Client: The target is an SRPBCC domain-containing protein from Maritimibacter, possibly just one domain of it: MTEPLVSAATLIETNANACYEAFADPTQMCRFWFPRSTGRLETGARVSWFLSDASDAIEIPVRVISAVSGTEIVLDWGDPDAPTRVTFNFEDRDGQTVIRITETGHAGSGDEKLATVLDSQGGFNQLVIAAKAWLEHGVAVDIVSAHVT

The starting design is a 67-residue minibinder: SVDYEKLLKSILETLKEQAKNSPFGPPELDVAIFSLEQFVSYLADNEEAQKAFKKLKKEIEEEKKEQ

Predicted structure:
Amino acid sequence: MTEPLVSAATLIETNANACYEAFADPTQMCRFWFPRSTGRLETGARVSWFLSDASDAIEIPVRVISAVSGTEIVLDWGDPDAPTRVTFNFEDRDGQTVIRITETGHAGSGDEKLATVLDSQGGFNQLVIAAKAWLEHGVAVDIVSAHVT
Amino acid sequence: SVDYEKLLKSILETLKEQAKNSPFGPPELDVAIFSLEQFVSYLADNEEAQKAFKKLKKEIEEEKKEQ
């Protein structure tokens, strides 16, 4: 069954390895996406992302399916019984990079599924902008806190 | 120090591309400007970013009048 594809992309004015590291390295990712992470994204890793720094913050389990340095990260995240799959692609363009993020596998049907997919699309649209700000200018933003409020 | 004018111009280009995925909505430039304003709000009352946004928005409105 074909399912909706969430997709967001942007050109980043730096190299593909730097873009890859911004997501794989939690000391960078936590500056522009989730505020807390338990580890680096490496093939086979199981890490947790948290929606805030609070001790009772909502935890998102993350299973890294593959992580090919400078090229691609594939992970499953969310409810272990119904995860979605997120793919990060880092494509070199003359020393700059196109970051492309896709998500598939959303559960449910009808209006409930559509609402979930649209919310996710909004989040990934914000994510590629936050990544651009971080990678090109070192500007940290709190899109996770702003998204839920 | 951060060049917020350059940052916001760069981000605007991505927002314009994102807006093309809304064929029944407002014109893509208006959507992109609205989204850029929302992004600036995430910078926790950053006066330099807000000033750069207002300048960029004004420049865009001036260019529309000349065309």
């Amino acid at each position: 069954m074909t399912e909706p594809l969430v997709s967001a992309a942007t050109l980043i004015e730096t190299n593909a390895n730097a873009c890859y590291e911004a997501f794989a390295d939690p000391t960078q990712m936590c500056r522009f996406w989730f505020p807390r992470s338990t580890g680096r994204l490496e093939t086979g890793a199981r890490v947790s992302w948290f929606l805030s720094d609070a001790s009772d913050a909502i935890e998102i389990p993350v299973r890294v399916i593959s992580a090919v340095s400078g090229t691609e990260i594939v992970l499953d995240w969310g409810d272990p019984d119904a995860p979605t799959r997120v793919t990060f692609n880092f494509e070199d363009r003359d020393g700059q990079t196109v970051i492309r993020i896709t998500e598939t596998g959303h559960a449910g049907s009808g209006d409930e599924k559509l609402a979930t997919v649209l919310d996710s699309q909004g989040g990934f649209n914000q994510l590629v902008i936050a990544a651009k700000a971080w990678l090109e200018h070192g500007v940290a933003v709190d899109i996770v806190s702003a998204h839920v409020t | 120090s951060v060049d917020y004018e350059k940052l916001l111009k760069s981000i605007l280009e991505t927002l314009k591309e994102q807006a093309k995925n809304s064929p029944f909505g407002p014109p893509e430039l208006d959507v992109a400007i609205f989204s850029l304003e929302q992004f600036v709000s995430y910078l926790a009352d950053n006066e330099e970013a807000q000033k750069a946004f207002k300048k960029l928005k004004k420049e865009i409105e001036e260019e529309k009048k000349e065309q």

How does it sit?

Consultant: Every structure and outcome here comes from computed predictions, with no measured affinities behind them. Two binder helices cover a largely nonpolar target patch formed by Ile129, Ala133, Val139 and Val141. The first supplies Leu7, Ile11 and Leu15, and the second Phe39 and Leu43. Around them, the binder's Ser10, Thr14, Gln18 and Tyr42 make hydrogen bonds to the target. This design is the baseline for comparison.

Client: What happens with L7V, S10T and L15I together?

Consultant: The variant is far less likely to bind, by the model. In the baseline, Leu7 rests against target Ala133, His137 and Val139, Ser10 hydrogen-bonds to target Lys132 and Glu136, and Leu15 meets target Ile129. All three replacements branch next to the backbone, which helices tend to disfavor, but no reliable placement emerges to show what changes.

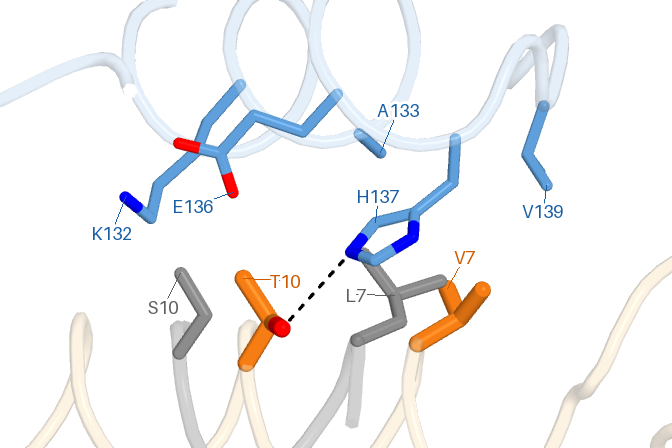
L7V and S10T near target Lys132, Ala133, Glu136, His137 and Val139, with old side chains gray, new ones orange and target residues blue. These views use one predicted model apiece and draw its polar contacts as dashes; a bond that most other predictions lack is treated as absent in the text.

Client: And L15D alone?

Consultant: It is predicted to bind much worse, and its position on the target becomes uncertain. Leucine gives target Ile129 a nonpolar partner, whereas burying a charged aspartate there would probably be costly.

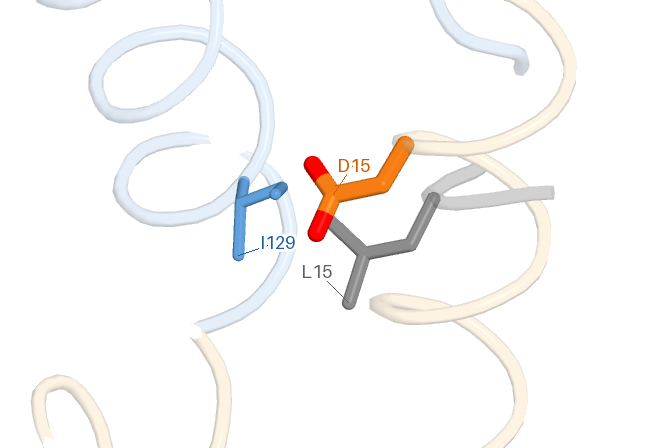
L15D beside target Ile129.

Client: What about S10Y, Q18N and Y42N?

Consultant: That scores far below the baseline. The original side chains hydrogen-bond to the target: Ser10 to Lys132 and Glu136, Gln18 to the Asn125 backbone, and Tyr42 to Gln126. Changing their reach may break those bonds, though there is no dependable complex to inspect.

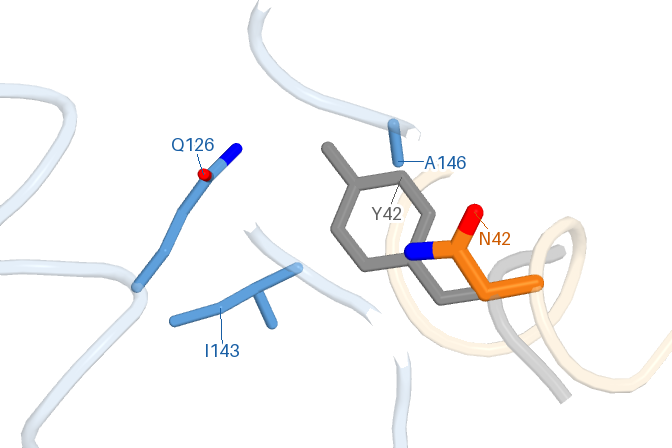
Y42N laid onto the earlier design's pose, near target Gln126, Ile143 and Ala146.

Client: What does P23L do?

Consultant: The swap is predicted to be harmless, scoring about level with the baseline, and is not kept. Position 23 lies in a binder loop, where neither proline nor leucine consistently touches the target.

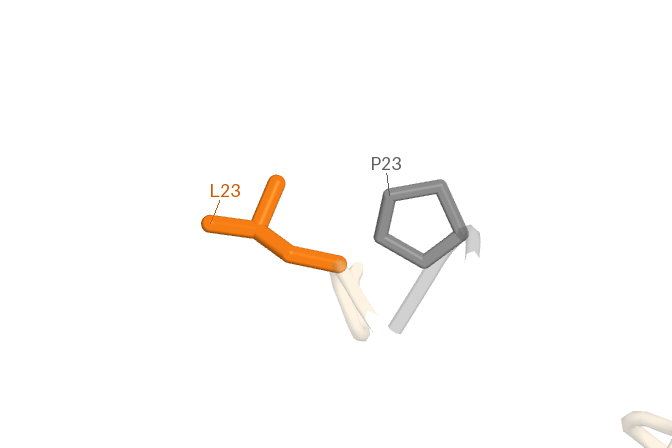
P23L, with no target residue close enough to draw.

Client: How about S10D, L15A and L43V?

Consultant: This variant is predicted to bind more weakly. Asp10 hydrogen-bonds to target His137 but brings negative charge near target Glu136. Ala15 no longer reaches target Ile129, and Val43 only grazes target Val139 and Val141. Binder Thr14, Phe39 and Tyr42 also lose contacts, so repulsion and thinner packing may both contribute.

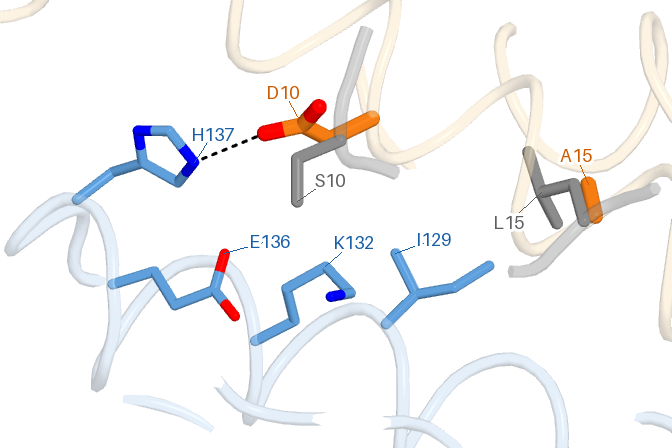
S10D and L15A with target Ile129, Lys132, Glu136 and His137.

Client: And K6G, L7A and Q18K?

Consultant: Together they are predicted to be very harmful, leaving no trustworthy binding arrangement. Binder Lys6 and Leu7 both lean on target His137, and glycine and alanine offer much less surface. Q18K also removes the amide that bonds to the target's Asn125 backbone. Their separate effects are unknown.

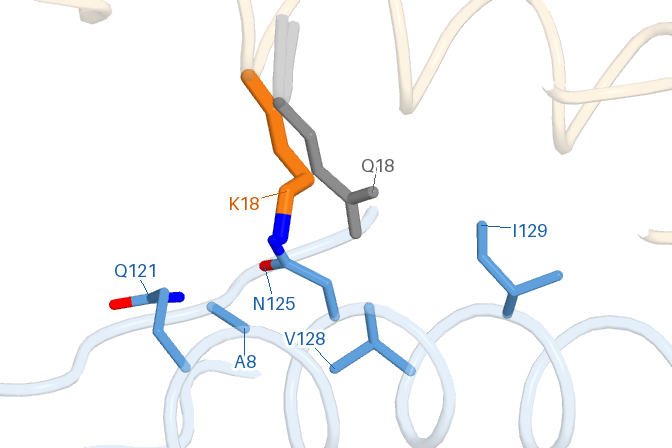
Q18K laid onto the earlier design's pose, near target Gln121, Asn125, Val128 and Ile129.

Client: What comes of L7M, T14D and Q18L?

Consultant: Binding is far less likely, by the model, which cannot settle on a placement. Binder Thr14 hydrogen-bonds to target Thr10 and touches target Ile129, a potentially awkward neighbor for aspartate. Leu18 cannot make glutamine's side-chain hydrogen bond, and Met7 reshapes a nonpolar contact. Any of these could matter.

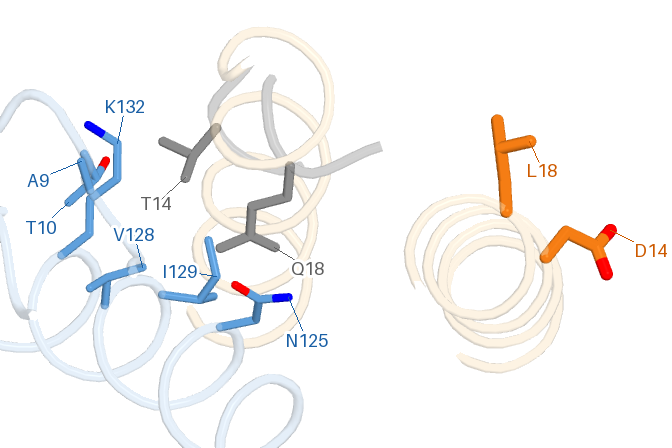
T14D and Q18L laid onto the earlier design's pose, near target Thr10, Asn125 and Ile129.

Client: What about L43F?

Consultant: It is predicted to bind better and becomes the baseline. Leucine at this second-helix position touches target Val141, while phenylalanine spans both Val139 and Val141. Binder Ile11 also gains contact with target Lys132 and Ala133. The broader nonpolar coverage apparently outweighs the loss of hydrogen bonds from Ser10 to target Lys132 and from Tyr42 to target Gln126.

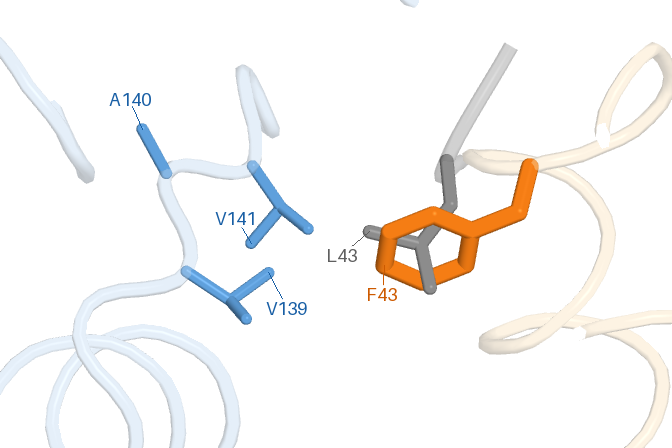
L43F beside target Val139, Ala140 and Val141.

Client: How do V2I, S10D and T14S fare?

Consultant: They score below the new baseline. Ile2 keeps valine's contact with target Val139. Asp10 retains a hydrogen bond to target His137 but loses the one to Glu136, and may be repelled by target Glu13 and Glu136. Ser14 still bonds to target Thr10 but, lacking threonine's methyl group, trades packing against target Thr10 and Ile129 for Lys132.

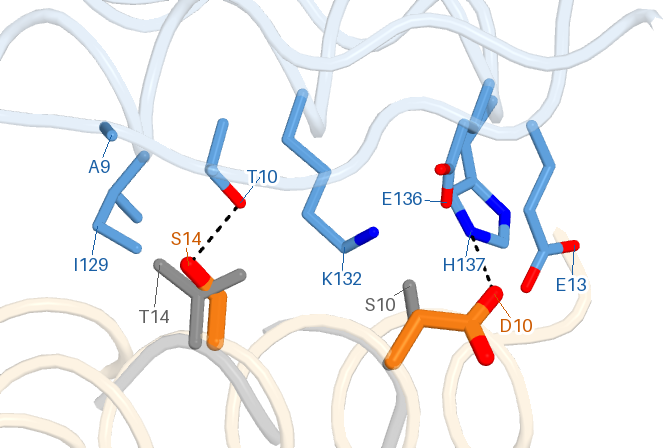
T14S and S10D with target Thr10, Glu13, Ile129, Lys132, Glu136 and His137.

Client: And P23L on this baseline?

Consultant: Here it is predicted to bind worse. Neither loop residue has a lasting contact with the target, so the contacts do not explain the drop.

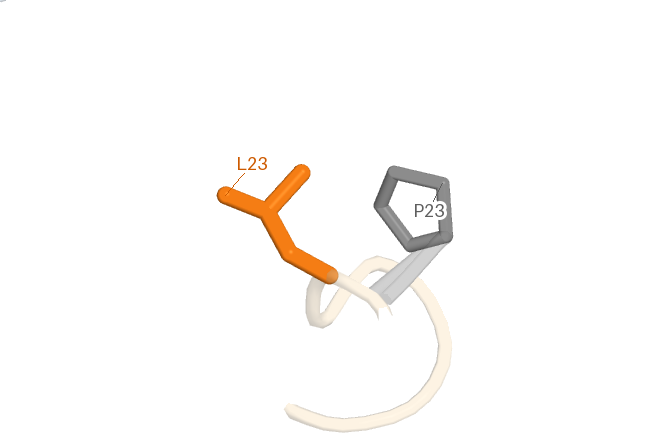
P23L with the old binder laid onto the new pose and no target residue near enough to draw.

Client: What about S10N, F39W and F43L?

Consultant: The variant is predicted to bind much more weakly. Leu43 merely brushes the target valines that phenylalanine covers, and binder Ile11 loses target Lys132 and Ala133. Trp39 reaches more of the target, including Gln126 and Ile143, but gives up Ala133. Asn10 keeps the bond to target Glu136 and drops the one to His137. Gains elsewhere, including a salt bridge from Lys6 to target Glu13, do not appear to compensate.

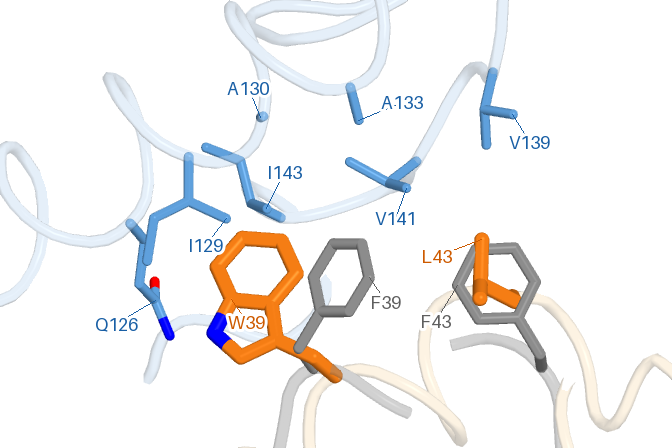
F39W and F43L with target Gln126, Ile129, Ala133, Val139, Val141 and Ile143.

Client: What happens with K6H, Q18F and Y42H?

Consultant: That combination scores far below the baseline, with no convincing bound arrangement. It alters Lys6 beside target His137, Gln18 at target Asn125, and Tyr42, which in this baseline lies against target Val141, Ile143 and Ala146. Losing glutamine's hydrogen bond is one possible cause, but no swap is isolated.

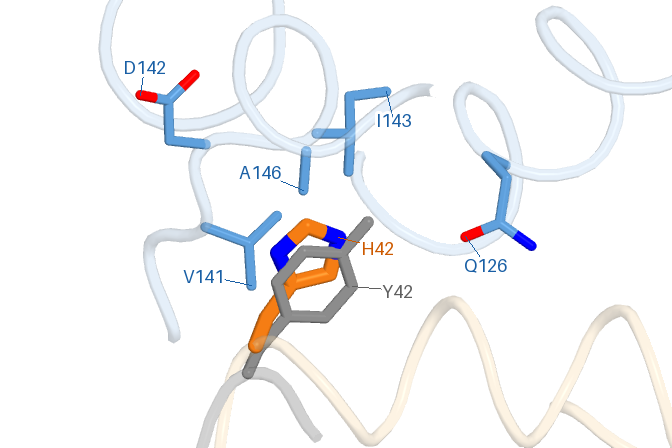
Y42H with target Gln126, Val141, Asp142, Ile143 and Ala146.

Client: And L7N, L15I and F43Y?

Consultant: By the model, this variant is much less likely to bind, and its contacts cannot be assigned reliably. Asn7 and Tyr43 add polar groups where the baseline covers target Ala133, Val139 and Val141, while Ile15 changes the shape facing target Ile129. A poorer match to that nonpolar surface is plausible.

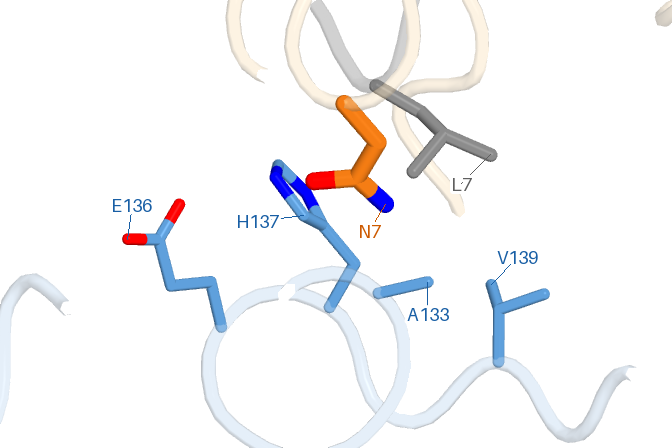
L7N laid onto the earlier design's pose, near target Ala133, Glu136, His137 and Val139.

Client: How about F34V, V40A and Y42H?

Consultant: The variant is predicted to bind more tightly, and all three swaps join the baseline. Each shrinks a side chain on the binder's second helix. His42 keeps tyrosine's contacts with target Val141 and Ile143 but not Ala146, while positions 34 and 40 have no persistent target contact before or after. The contacts leave the gain unexplained, and no single swap can take credit.

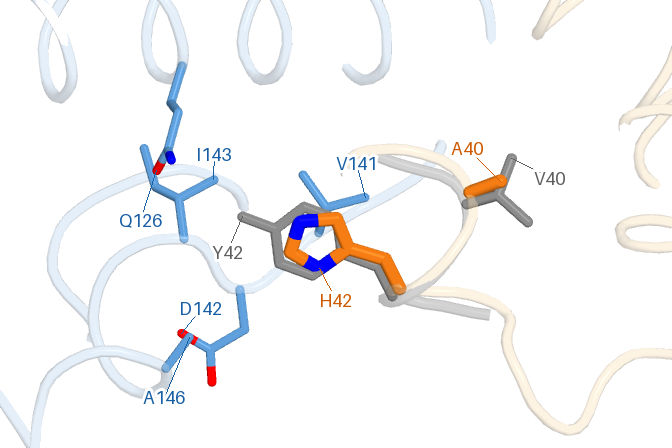
Y42H and V40A with target Gln126, Val141, Asp142, Ile143 and Ala146.

Client: What does L7I do alone?

Consultant: It is predicted to be very harmful. Leucine touches target Ala133, His137 and Val139, whereas isoleucine keeps only His137. Binder Val2 also loses target Val139, and binder Ile11 loses target Ala133. The two side chains are equal in size, so isoleucine's shape may be disturbing its neighbors' fit.

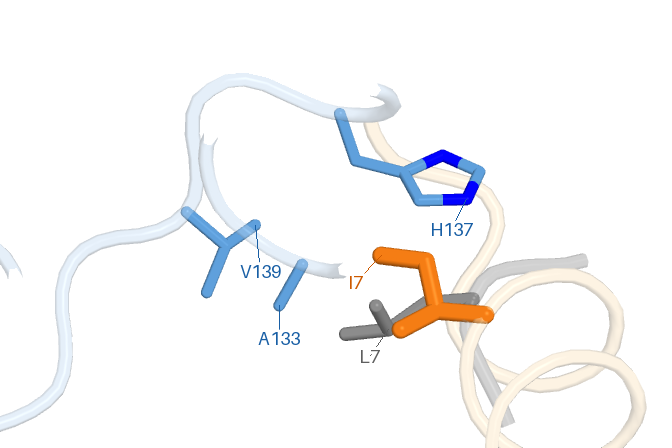
L7I beside target Ala133, His137 and Val139.

Client: And V2I, L15F and F39Y?

Consultant: They score far below the baseline. Ile2 still meets target Val139, and Phe15 still meets target Ile129. Tyr39 keeps target Ile129 but loses Ala133 and Val141, and binder Ile11 loses target Lys132 and Ala133. The added hydroxyl or the bulkier residue at 15 may keep the helices from seating closely.

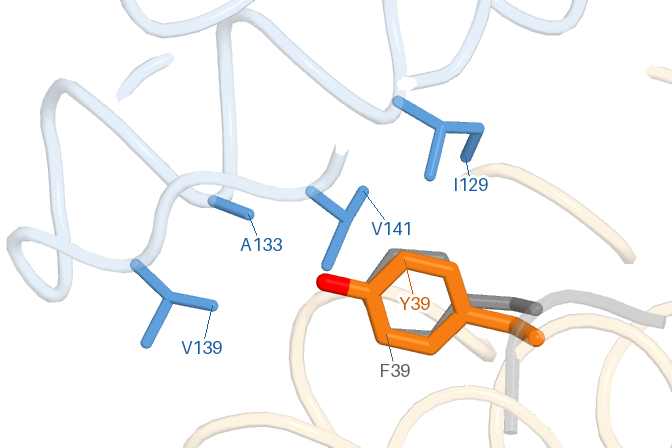
F39Y with target Ile129, Ala133, Val139 and Val141.

Client: What about L7V by itself?

Consultant: It scores about the same as the baseline and is not carried forward. Like isoleucine, valine keeps only target His137, but the neighboring binder contacts survive. This suggests that those wider losses matter more in L7I than the direct ones, and that L7V need not explain the first variant's drop, although that baseline differs.

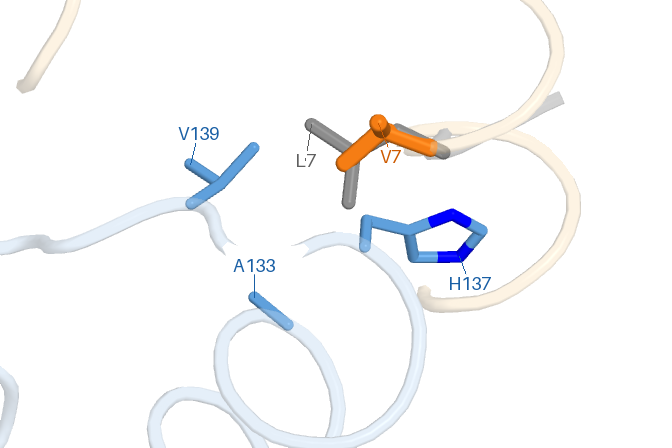
L7V beside target Ala133, His137 and Val139.

Client: How does S10E fare?

Consultant: It is predicted to bind worse. Glutamate preserves serine's hydrogen bond to target His137 but sits near target Glu13 and Glu136, where like charges probably repel. Binder Lys6 gains a salt bridge to target Glu13, yet Ile11 loses target Ala133, and Thr14 loses its packing against target Thr10 and Ile129.

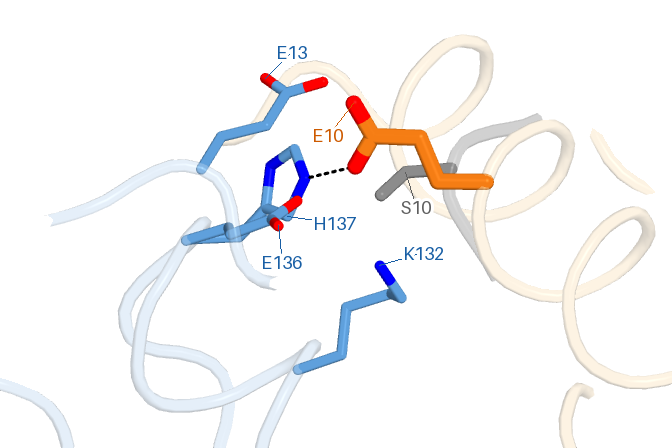
S10E with target Glu13, Lys132, Glu136 and His137.

Client: And L7H, S10N and H42I?

Consultant: The variant is far less likely to bind, by the model, with no well-defined position on the target. His7 would bring polarity toward target Ala133 and Val139, Asn10 changes the partner for target His137, and Ile42 replaces the ring against target Val141 and Ile143. Their effects cannot be separated.

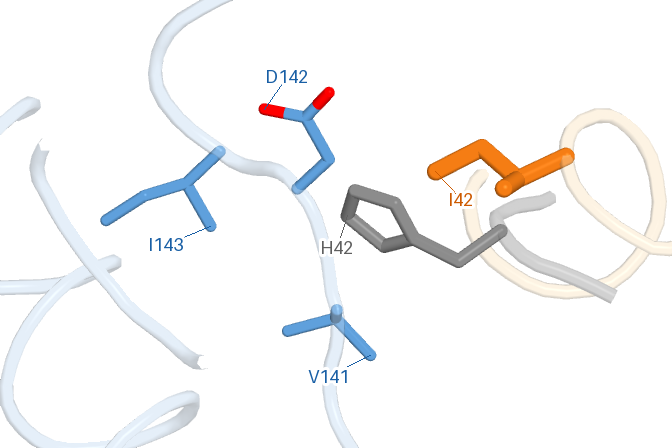
H42I laid onto the earlier design's pose, near target Val141, Asp142 and Ile143.

Client: Which design comes out best overall?

Consultant: The one carrying F34V, V40A, Y42H and L43F. It scores far above the start, and its interface is predicted with confidence: SVDYEKLLKSILETLKEQAKNSPFGPPELDVAIVSLEQFASHFADNEEAQKAFKKLKKEIEEEKKEQ

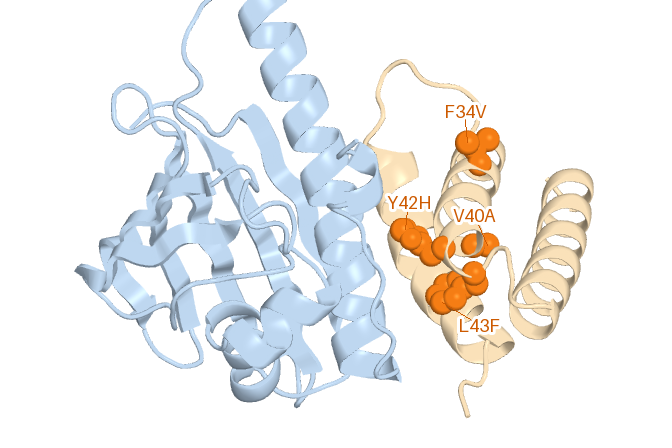
The final complex, with the target pale blue, the binder pale orange and side chains that differ from the start as orange spheres.

Client: So what does this target want from a binder?

Consultant: The predictions favor close nonpolar coverage of target Ile129, Ala133, Val139 and Val141, supplied by binder Leu7, Ile11, Leu15, Phe39 and Phe43. The clearest single gain is phenylalanine over leucine at 43. Shape matters at binder position 7, where valine is tolerated and isoleucine is not.

Around that core, the favored design has a small, neutral Ser10 bonding to target His137, Thr14 bonding to target Thr10, and Gln18 reaching the target's Asn125 backbone. Val2 and Lys6 rest on target Val139 and His137, and His42 lays a ring against target Val141 and Ile143. Apart from Ser10, evidence for these outer positions comes only from combined swaps.

The predictions argue against aspartate at binder position 15 and against acidic residues at binder position 10, near target Glu13 and Glu136. More tentatively, they disfavor enlarging Phe39 or making changes that cost Ile11 its contact with target Ala133.